# Supplementary Note: Modelled substitutions in a nanobody against diphthamide biosynthesis protein 3

The target is diphthamide biosynthesis protein 3 from Bilateria, possibly one domain of it, numbered along the chain shown: MNGSTNPCVGQMSIYHDEVEIEDFEYDEENDTYYYPCPCGDRFEISGTELKAGKDAAECPSCSLVVKVIYDIEKFRTEDKIKSEEESHPKSTSSAVVN
The starting binder is a nanobody, also numbered sequentially rather than by an antibody scheme: QVQLVESGGGLVQAGDSLRLSCAASGRTDSVVVMGWFRQAPGKERERVASIMVKFGATDYADSVKGRFTISRDNAKRTLYLQMNTLKPEDTAVYYCAAWNARMEYYWGQGTQVTVSS

A model of the two together, with the target as the first chain:
Amino acid sequence: MNGSTNPCVGQMSIYHDEVEIEDFEYDEENDTYYYPCPCGDRFEISGTELKAGKDAAECPSCSLVVKVIYDIEKFRTEDKIKSEEESHPKSTSSAVVN
Amino acid sequence: QVQLVESGGGLVQAGDSLRLSCAASGRTDSVVVMGWFRQAPGKERERVASIMVKFGATDYADSVKGRFTISRDNAKRTLYLQMNTLKPEDTAVYYCAAWNARMEYYWGQGTQVTVSS
Repeated sequence: MNGSTNPCVGQMSIYHDEVEIEDFEYDEENDTYYYPCPCGDRFEISGTELKAGKDAAECPSCSLVVKVIYDIEKFRTEDKIKSEEESHPKSTSSAVVN
Repeated sequence: QVQLVESGGGLVQAGDSLRLSCAASGRTDSVVVMGWFRQAPGKERERVASIMVKFGATDYADSVKGRFTISRDNAKRTLYLQMNTLKPEDTAVYYCAAWNARMEYYWGQGTQVTVSS
């Protein structure tokens, strides 16, 4: 073990919960995902951090950490999803619905 | 909507123990954190202890660490606060609270705890 084990406290072996990214509240203005912390504040993780492969949402007011369950590959393409939804509509329309 | 009903408050002497209960009902499946708050006369409501519903991570106010223990019975949707080594400064109305991922809080009516010296 290198002296201290982790670069920040949040990477200790103790995740206090696992939370799907879809259960976070998203703040589009700041590109940040929030989930309630028992301390009264919120766990936070940014879209940038998620794309970089971070899965530890940390609380700014205490040392609690939750593991974020998400598909990183979809998230990395999500950077382009706003424009992708505009430009790639299609289409192998599977079946004709009666 | 979530309904919370507290019980277990009372008058005790310093050094005594007391256990509070909070029964939750209604649409509780959206609740992600539950907790106990307290308010003494003339003071602001303060958080005492809280617990994440799923995996049970907890947080305590410094003034109660080591004396109070929050716990939950998942099957009964009941929140508990075990209060040991009570002090006169613990005298307050104790409120059960629950909140969802949107930070929308639901509150019980409160139960009085009075600790005499």
All structures and binding effects described here are computational predictions; none has been measured.

## M52A + A57G + Y105W

Under the M52A + A57G + Y105W variant, interaction with the target is predicted to be strongly disfavored, and the parent sequence stays as it is. In the parent, Met52 in CDR2 lies against target Asp17, Tyr35, Pro38, Phe43 and Val66, Ala57 in CDR2 touches target His16, and Tyr105 in CDR3 only grazes target Gly40. With all three changes the model no longer settles on a placement. Losing the large nonpolar side chain of Met52 may contribute, but the three changes are not separated.

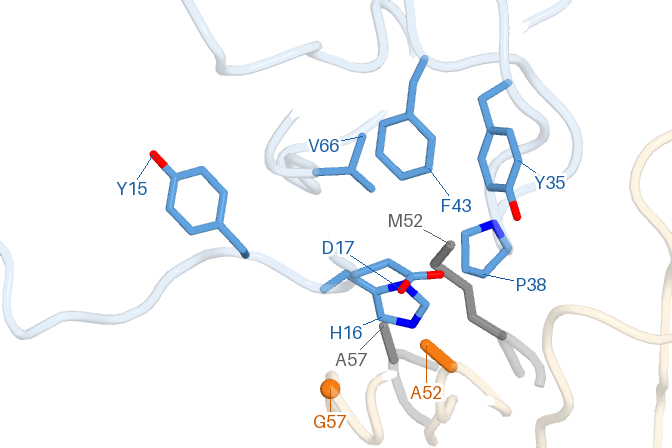
M52A and A57G near target residues Tyr15, His16, Asp17, Tyr35, Pro38, Phe43 and Val66, with the old side chains in gray, the new ones in orange and the target in blue. Here and below, any dashes link polar atoms that lie close in one sampled model; some don't hold up in repeat predictions, and the text doesn't count them.

## V32I + M52L

V32I + M52L likely favors complex formation, according to the model, and this variant becomes the parent sequence. In CDR1, Ile32 keeps the contacts of Val32 with target Tyr35 and Pro36. In CDR2, Leu52 holds target Pro38 and Phe43 but gives up Asp17, Tyr35 and Val66, and the neighboring Ala57 loses His16. The contact list shrinks, so it does not explain the gain; the slightly larger nonpolar surface of Ile32 is one possible reason.

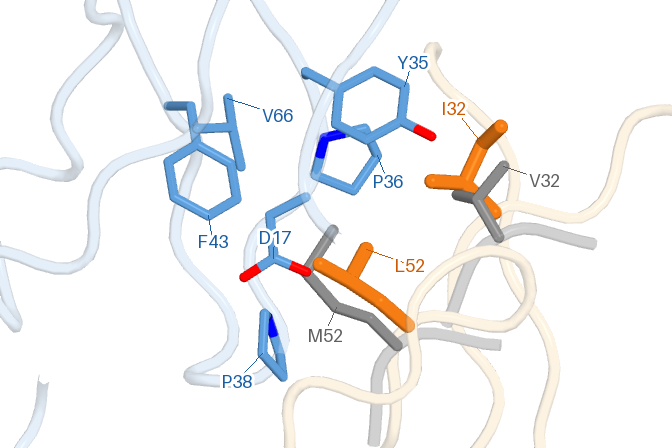
M52L and V32I near target residues Asp17, Tyr35, Pro36, Pro38, Phe43 and Val66.

## A101P

Predicted binding change for A101P: large decrease. The parent sequence is kept. Ala101 sits in CDR3, making only light contact with target Asp23, Glu25 and Pro36. With proline there, no dependable placement emerges. Since the lost contacts are small, the likelier cause is proline's rigid ring, which restricts the backbone and may disturb the shape of the loop.

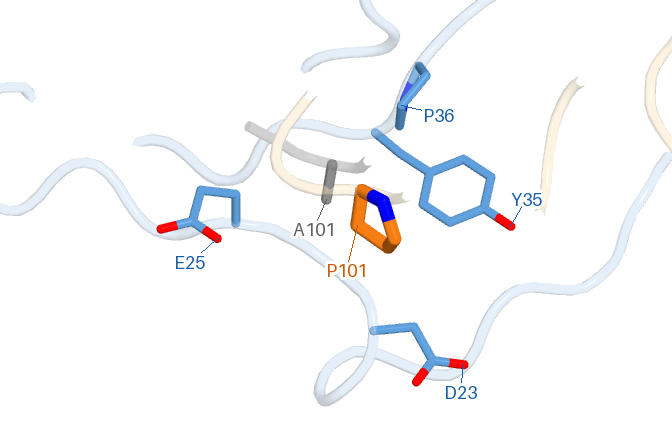
A101P near target residues Asp23, Glu25, Tyr35 and Pro36.

## F55P + R102K

Under the F55P + R102K variant, interaction with the target is predicted to be disfavored, so the parent sequence is retained. Phe55 in CDR2 covers target Asp17, Glu18 and Val19, whereas Pro55 only grazes Asp17. Arg102 in CDR3 forms a salt bridge with target Glu25; Lys102 stays against Glu25, but the salt bridge is no longer seen. Leu52 also loses target Phe43. Both changes weaken contacts, and their shares in the result cannot be told apart.

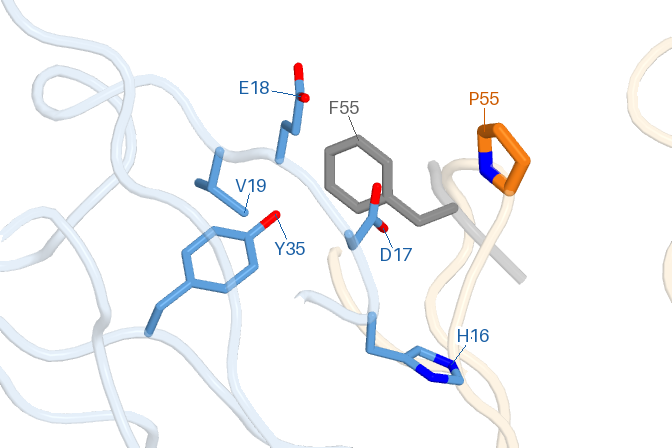
F55P near target residues His16, Asp17, Glu18, Val19 and Tyr35.

## I51L

I51L likely leaves complex formation unaffected in the model, and the parent sequence is unchanged. Ile51 belongs to CDR2 but has no steady contact with the target. Leu51 comes only lightly against target Pro38. Exchanging one nonpolar side chain for another of the same size, at a position with so little contact, plausibly changes little.

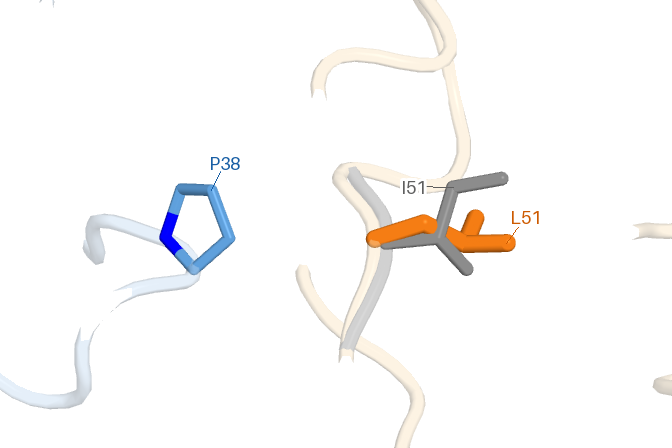
I51L near target residue Pro38, with the old binder laid onto the new pose.

## I51M

Predicted binding change for I51M: none of note. The parent sequence again stands. Met51, like leucine in the previous variant, makes only slight contact with target Pro38. Leu52 next to it loses target Phe43, yet the prediction hardly moves. The side chain at position 51 seems to matter little as long as it remains nonpolar; charge is not tested here.

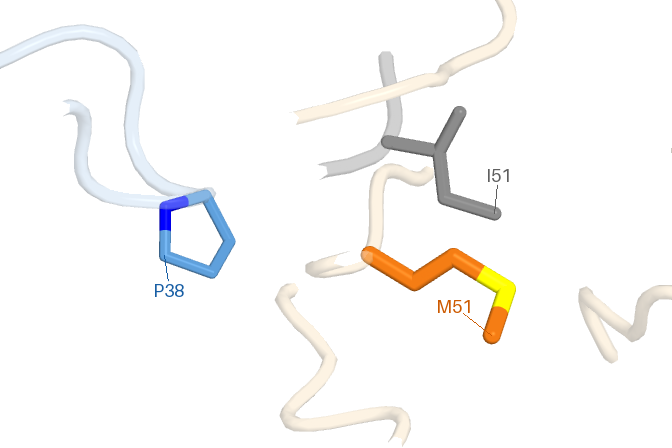
I51M near target residue Pro38.

## D59Y

Under the D59Y variant, interaction with the target is predicted to be favored, and the variant becomes the parent sequence. Position 59, in CDR2, faces target Pro38 and Cys39 both before and after the change. Val33 in CDR1 also gains contact with Pro38. As this is a single change, the predicted gain belongs to it. A likely reason is that a neutral aromatic ring suits the nonpolar surface of proline better than a charged aspartate does.

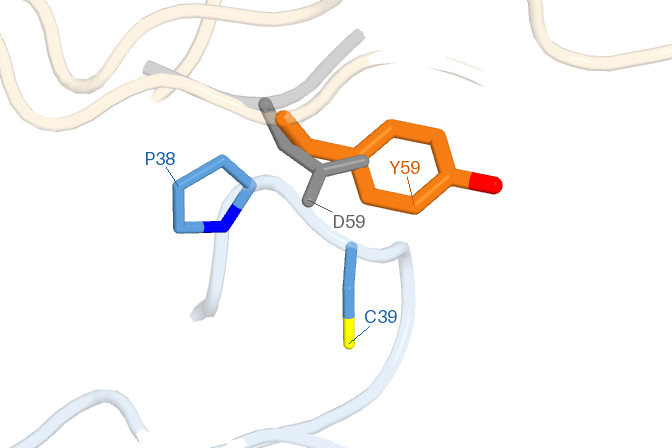
D59Y near target residues Pro38 and Cys39.

## L52M + A57N + A101V

L52M + A57N + A101V likely favors complex formation in the model, and it becomes the parent sequence. In CDR2, Met52 keeps target Pro38 and Phe43 and regains Tyr35, while Asn57 touches Asp17 and Pro38 as lightly as Ala57 did. In CDR3, Val101 now rests firmly on target Phe24, Glu25 and Pro36, where Ala101 made only faint contact. The added nonpolar bulk of valine is a plausible source of the gain, though the three changes arrive together.

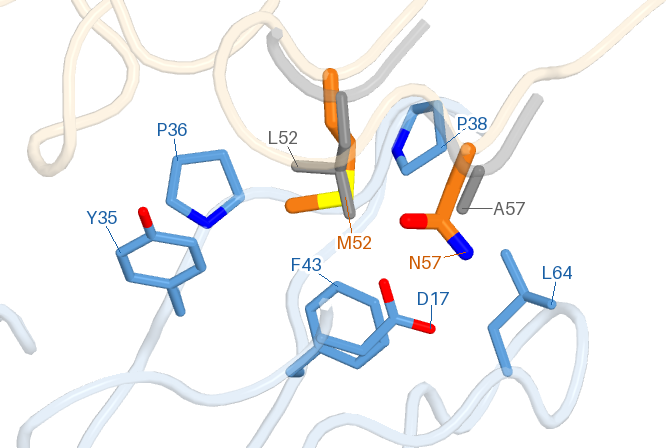
L52M and A57N near target residues Asp17, Tyr35, Pro36, Pro38, Phe43 and Leu64.

## K54N + Y105Q

Predicted binding change for K54N + Y105Q: large decrease. The parent sequence remains. Lys54 in CDR2 lightly touches target Glu18, and Tyr105 in CDR3 lightly touches target Gly40. With both replaced, the model finds no reliable placement. K54N removes a positive charge near an acidic residue, which may hurt, but contacts this faint do not account for so large a loss, and the two changes are not separated.

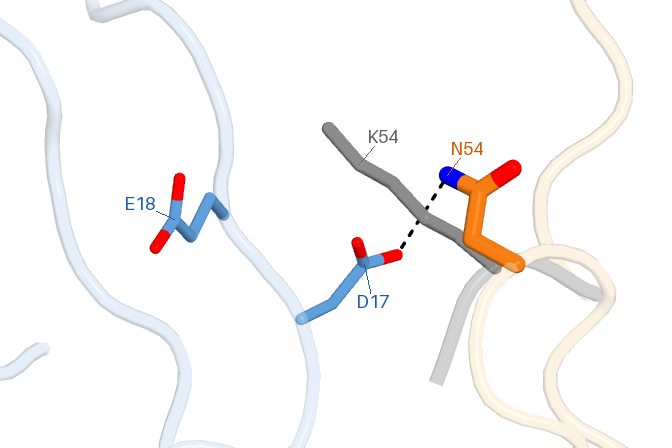
K54N near target residues Asp17 and Glu18.

## F55L

Under the F55L variant, interaction with the target is predicted to be essentially unaffected, and the parent sequence is kept. Phe55 in CDR2 spans target His16, Asp17, Glu18 and Val19. Leu55 retains His16 and Asp17 but gives up Glu18 and Val19. The nonpolar character of the side chain survives, which may be enough here; the aromatic ring does not appear essential.

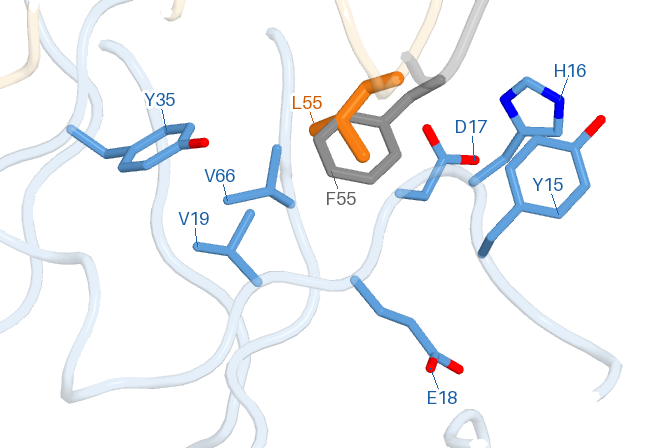
F55L near target residues Tyr15, His16, Asp17, Glu18, Val19, Tyr35 and Val66.

## S50G + V101N

S50G + V101N likely disfavors complex formation, and by a wide margin in the model, so the parent sequence stays. The side chain of Ser50 in CDR2 hydrogen-bonds to the backbone of target Pro38; glycine has no side chain to do so and only grazes that residue. In CDR3, Asn101 gains a hydrogen bond to the backbone of target Asp23 and keeps Glu25 and Pro36, but loses Phe24. Phe55 also loses Glu18 and Val19. The missing serine bond may weigh more than the new asparagine one, but this pair cannot show it.

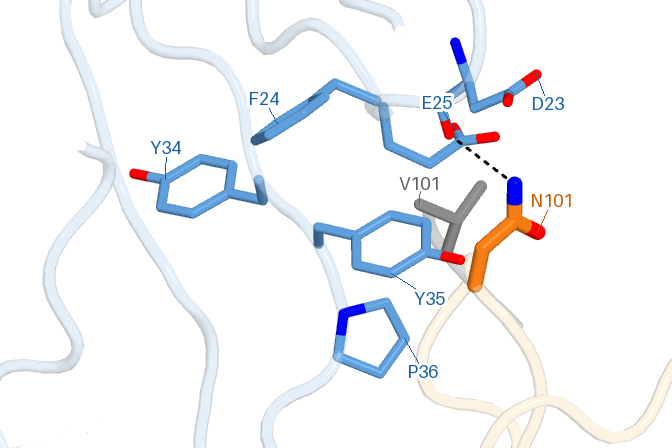
V101N near target residues Asp23, Phe24, Glu25, Tyr34, Tyr35 and Pro36.

## S50G + V101P + Y105D

Predicted binding change for S50G + V101P + Y105D: large decrease. The parent sequence is retained. Gly50 again lacks the hydrogen bond to target Pro38, Pro101 keeps only a light touch on Glu25, and Asp105 has no steady contact. The binder shifts on the target: Arg102 leaves Glu25, while Val33 reaches Cys37, Arg47 hydrogen-bonds to Ser61 and Met52 meets Val66. These new contacts do not make up for the loss, which cannot be assigned to one change.

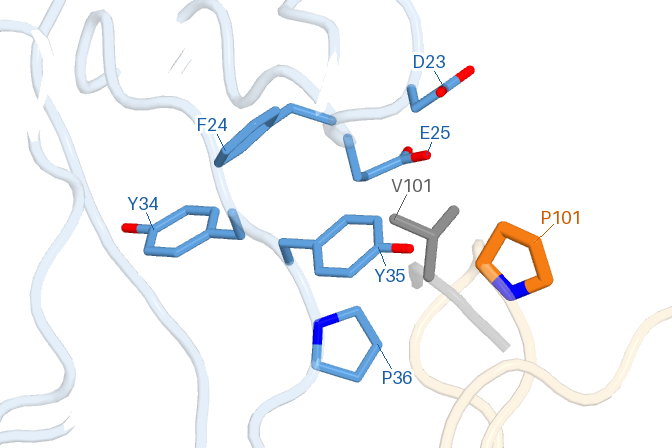
V101P near target residues Asp23, Phe24, Glu25, Tyr34, Tyr35 and Pro36.

## F55W + T58V + N100A

Under the F55W + T58V + N100A variant, interaction with the target is predicted to be strongly disfavored, and the parent sequence is kept. Phe55 contacts target His16, Asp17, Glu18 and Val19; Thr58 in CDR2 and Asn100 in CDR3 only skim Pro38 and Pro36. No trustworthy placement remains after the changes. Tryptophan may be too bulky at position 55, but the other two changes could equally be involved.

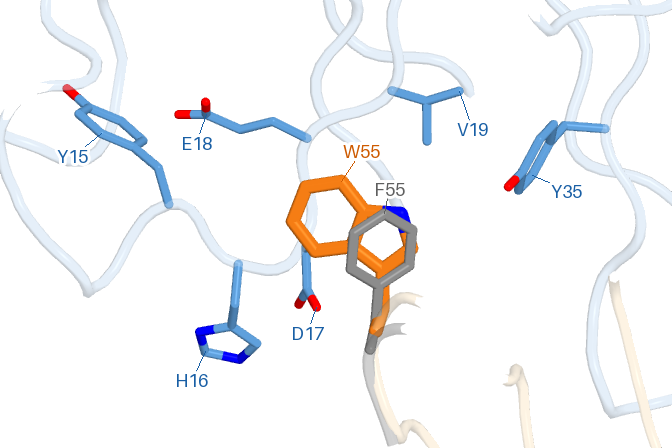
F55W near target residues Tyr15, His16, Asp17, Glu18, Val19 and Tyr35, with the variant laid onto the earlier design's pose.

## I32F

I32F likely disfavors complex formation, strongly so in the model, and the parent sequence stays. Phe32 in CDR1 still lies against target Tyr35 and Pro36, as Ile32 does, but Trp99 in CDR3 loses its contact with Pro36. The larger aromatic ring may crowd the tryptophan away. That single lost contact is the only visible clue to a large predicted drop.

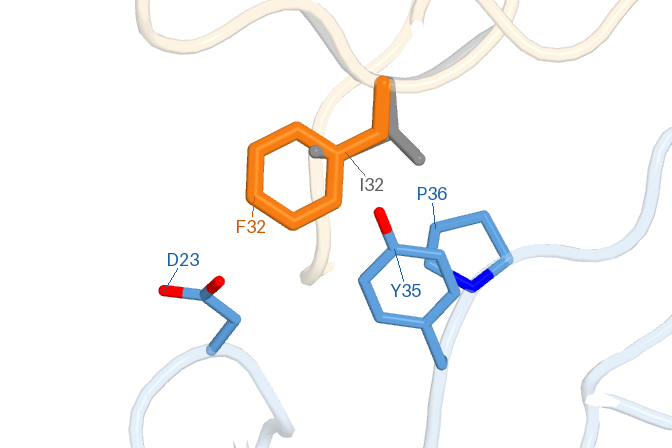
I32F near target residues Asp23, Tyr35 and Pro36.

## F55M

Predicted binding change for F55M: none of note. The parent sequence is unchanged. Met55 keeps target Asp17 and Val19, loses His16 and Glu18, and picks up Tyr35. As with leucine, a flexible nonpolar side chain appears to be an adequate substitute for phenylalanine at this position.

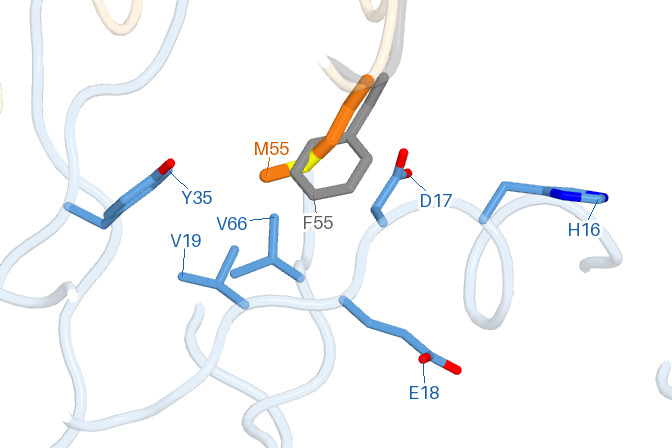
F55M near target residues His16, Asp17, Glu18, Val19, Tyr35 and Val66.

## I51K + M52I

Under the I51K + M52I variant, interaction with the target is predicted to be about the same, and the parent sequence is not replaced. Lys51 touches target Pro38 as lightly as Ile51 does, and Ile52 keeps Tyr35, Pro38 and Phe43. The backbones of Gly56 and Asn57 gain hydrogen bonds to target Asp17, without a predicted benefit. Keeping a nonpolar side chain at position 52 may explain the steadiness.

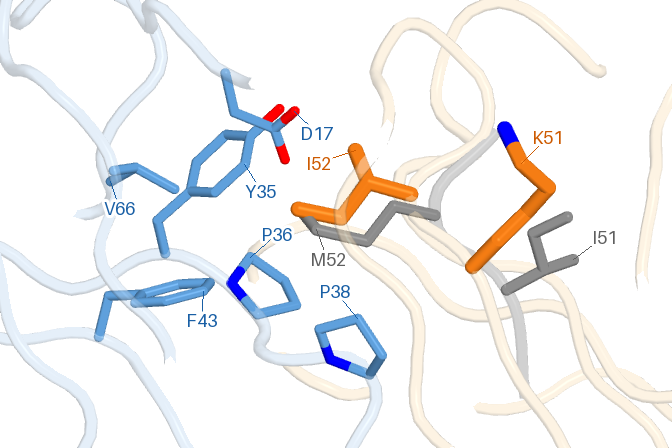
M52I and I51K near target residues Asp17, Tyr35, Pro36, Pro38, Phe43 and Val66.

## Final design

The best design overall is the L52M + A57N + A101V variant, predicted to bind far better than the start. Its net changes are V32I, A57N, D59Y and A101V, since position 52 returns to methionine: QVQLVESGGGLVQAGDSLRLSCAASGRTDSVIVMGWFRQAPGKERERVASIMVKFGNTYYADSVKGRFTISRDNAKRTLYLQMNTLKPEDTAVYYCAAWNVRMEYYWGQGTQVTVSS

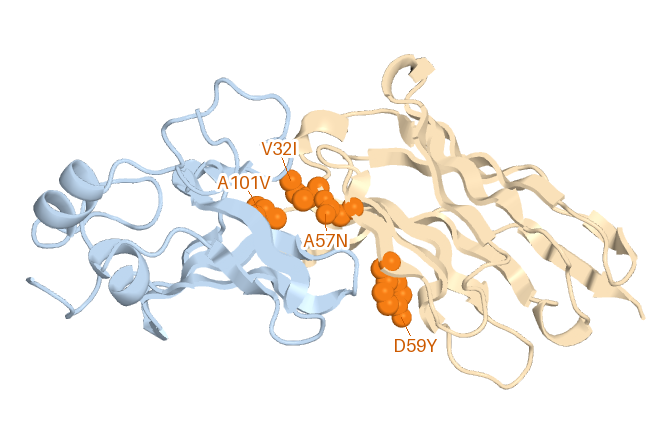
The whole final complex, with the target in pale blue, the binder in pale orange and the side chains that differ from the start as orange spheres.

## What this target wants from a binder

The predictions favor a nonpolar face against target residues Tyr35 to Cys39. Position 32 suits isoleucine, while phenylalanine is strongly disfavored. Position 52 accepts methionine, leucine or isoleucine; alanine appears only in a failed combination. Tyrosine at 59 is the clearest single gain over aspartate. Serine at 50 is worth keeping for its hydrogen bond to Pro38, as both variants with glycine there do badly, though always alongside other changes.

Around the acidic stretch from Asp17 to Glu25, position 55 wants a nonpolar side chain: phenylalanine, leucine and methionine score alike, while proline and tryptophan occur only in weakened combinations. Arginine at 102 matches the charge of Glu25. At 101, valine accompanies a gain, and proline is best avoided, failing alone and in combination. Position 51 is tolerant, and so a poor place to look for improvement.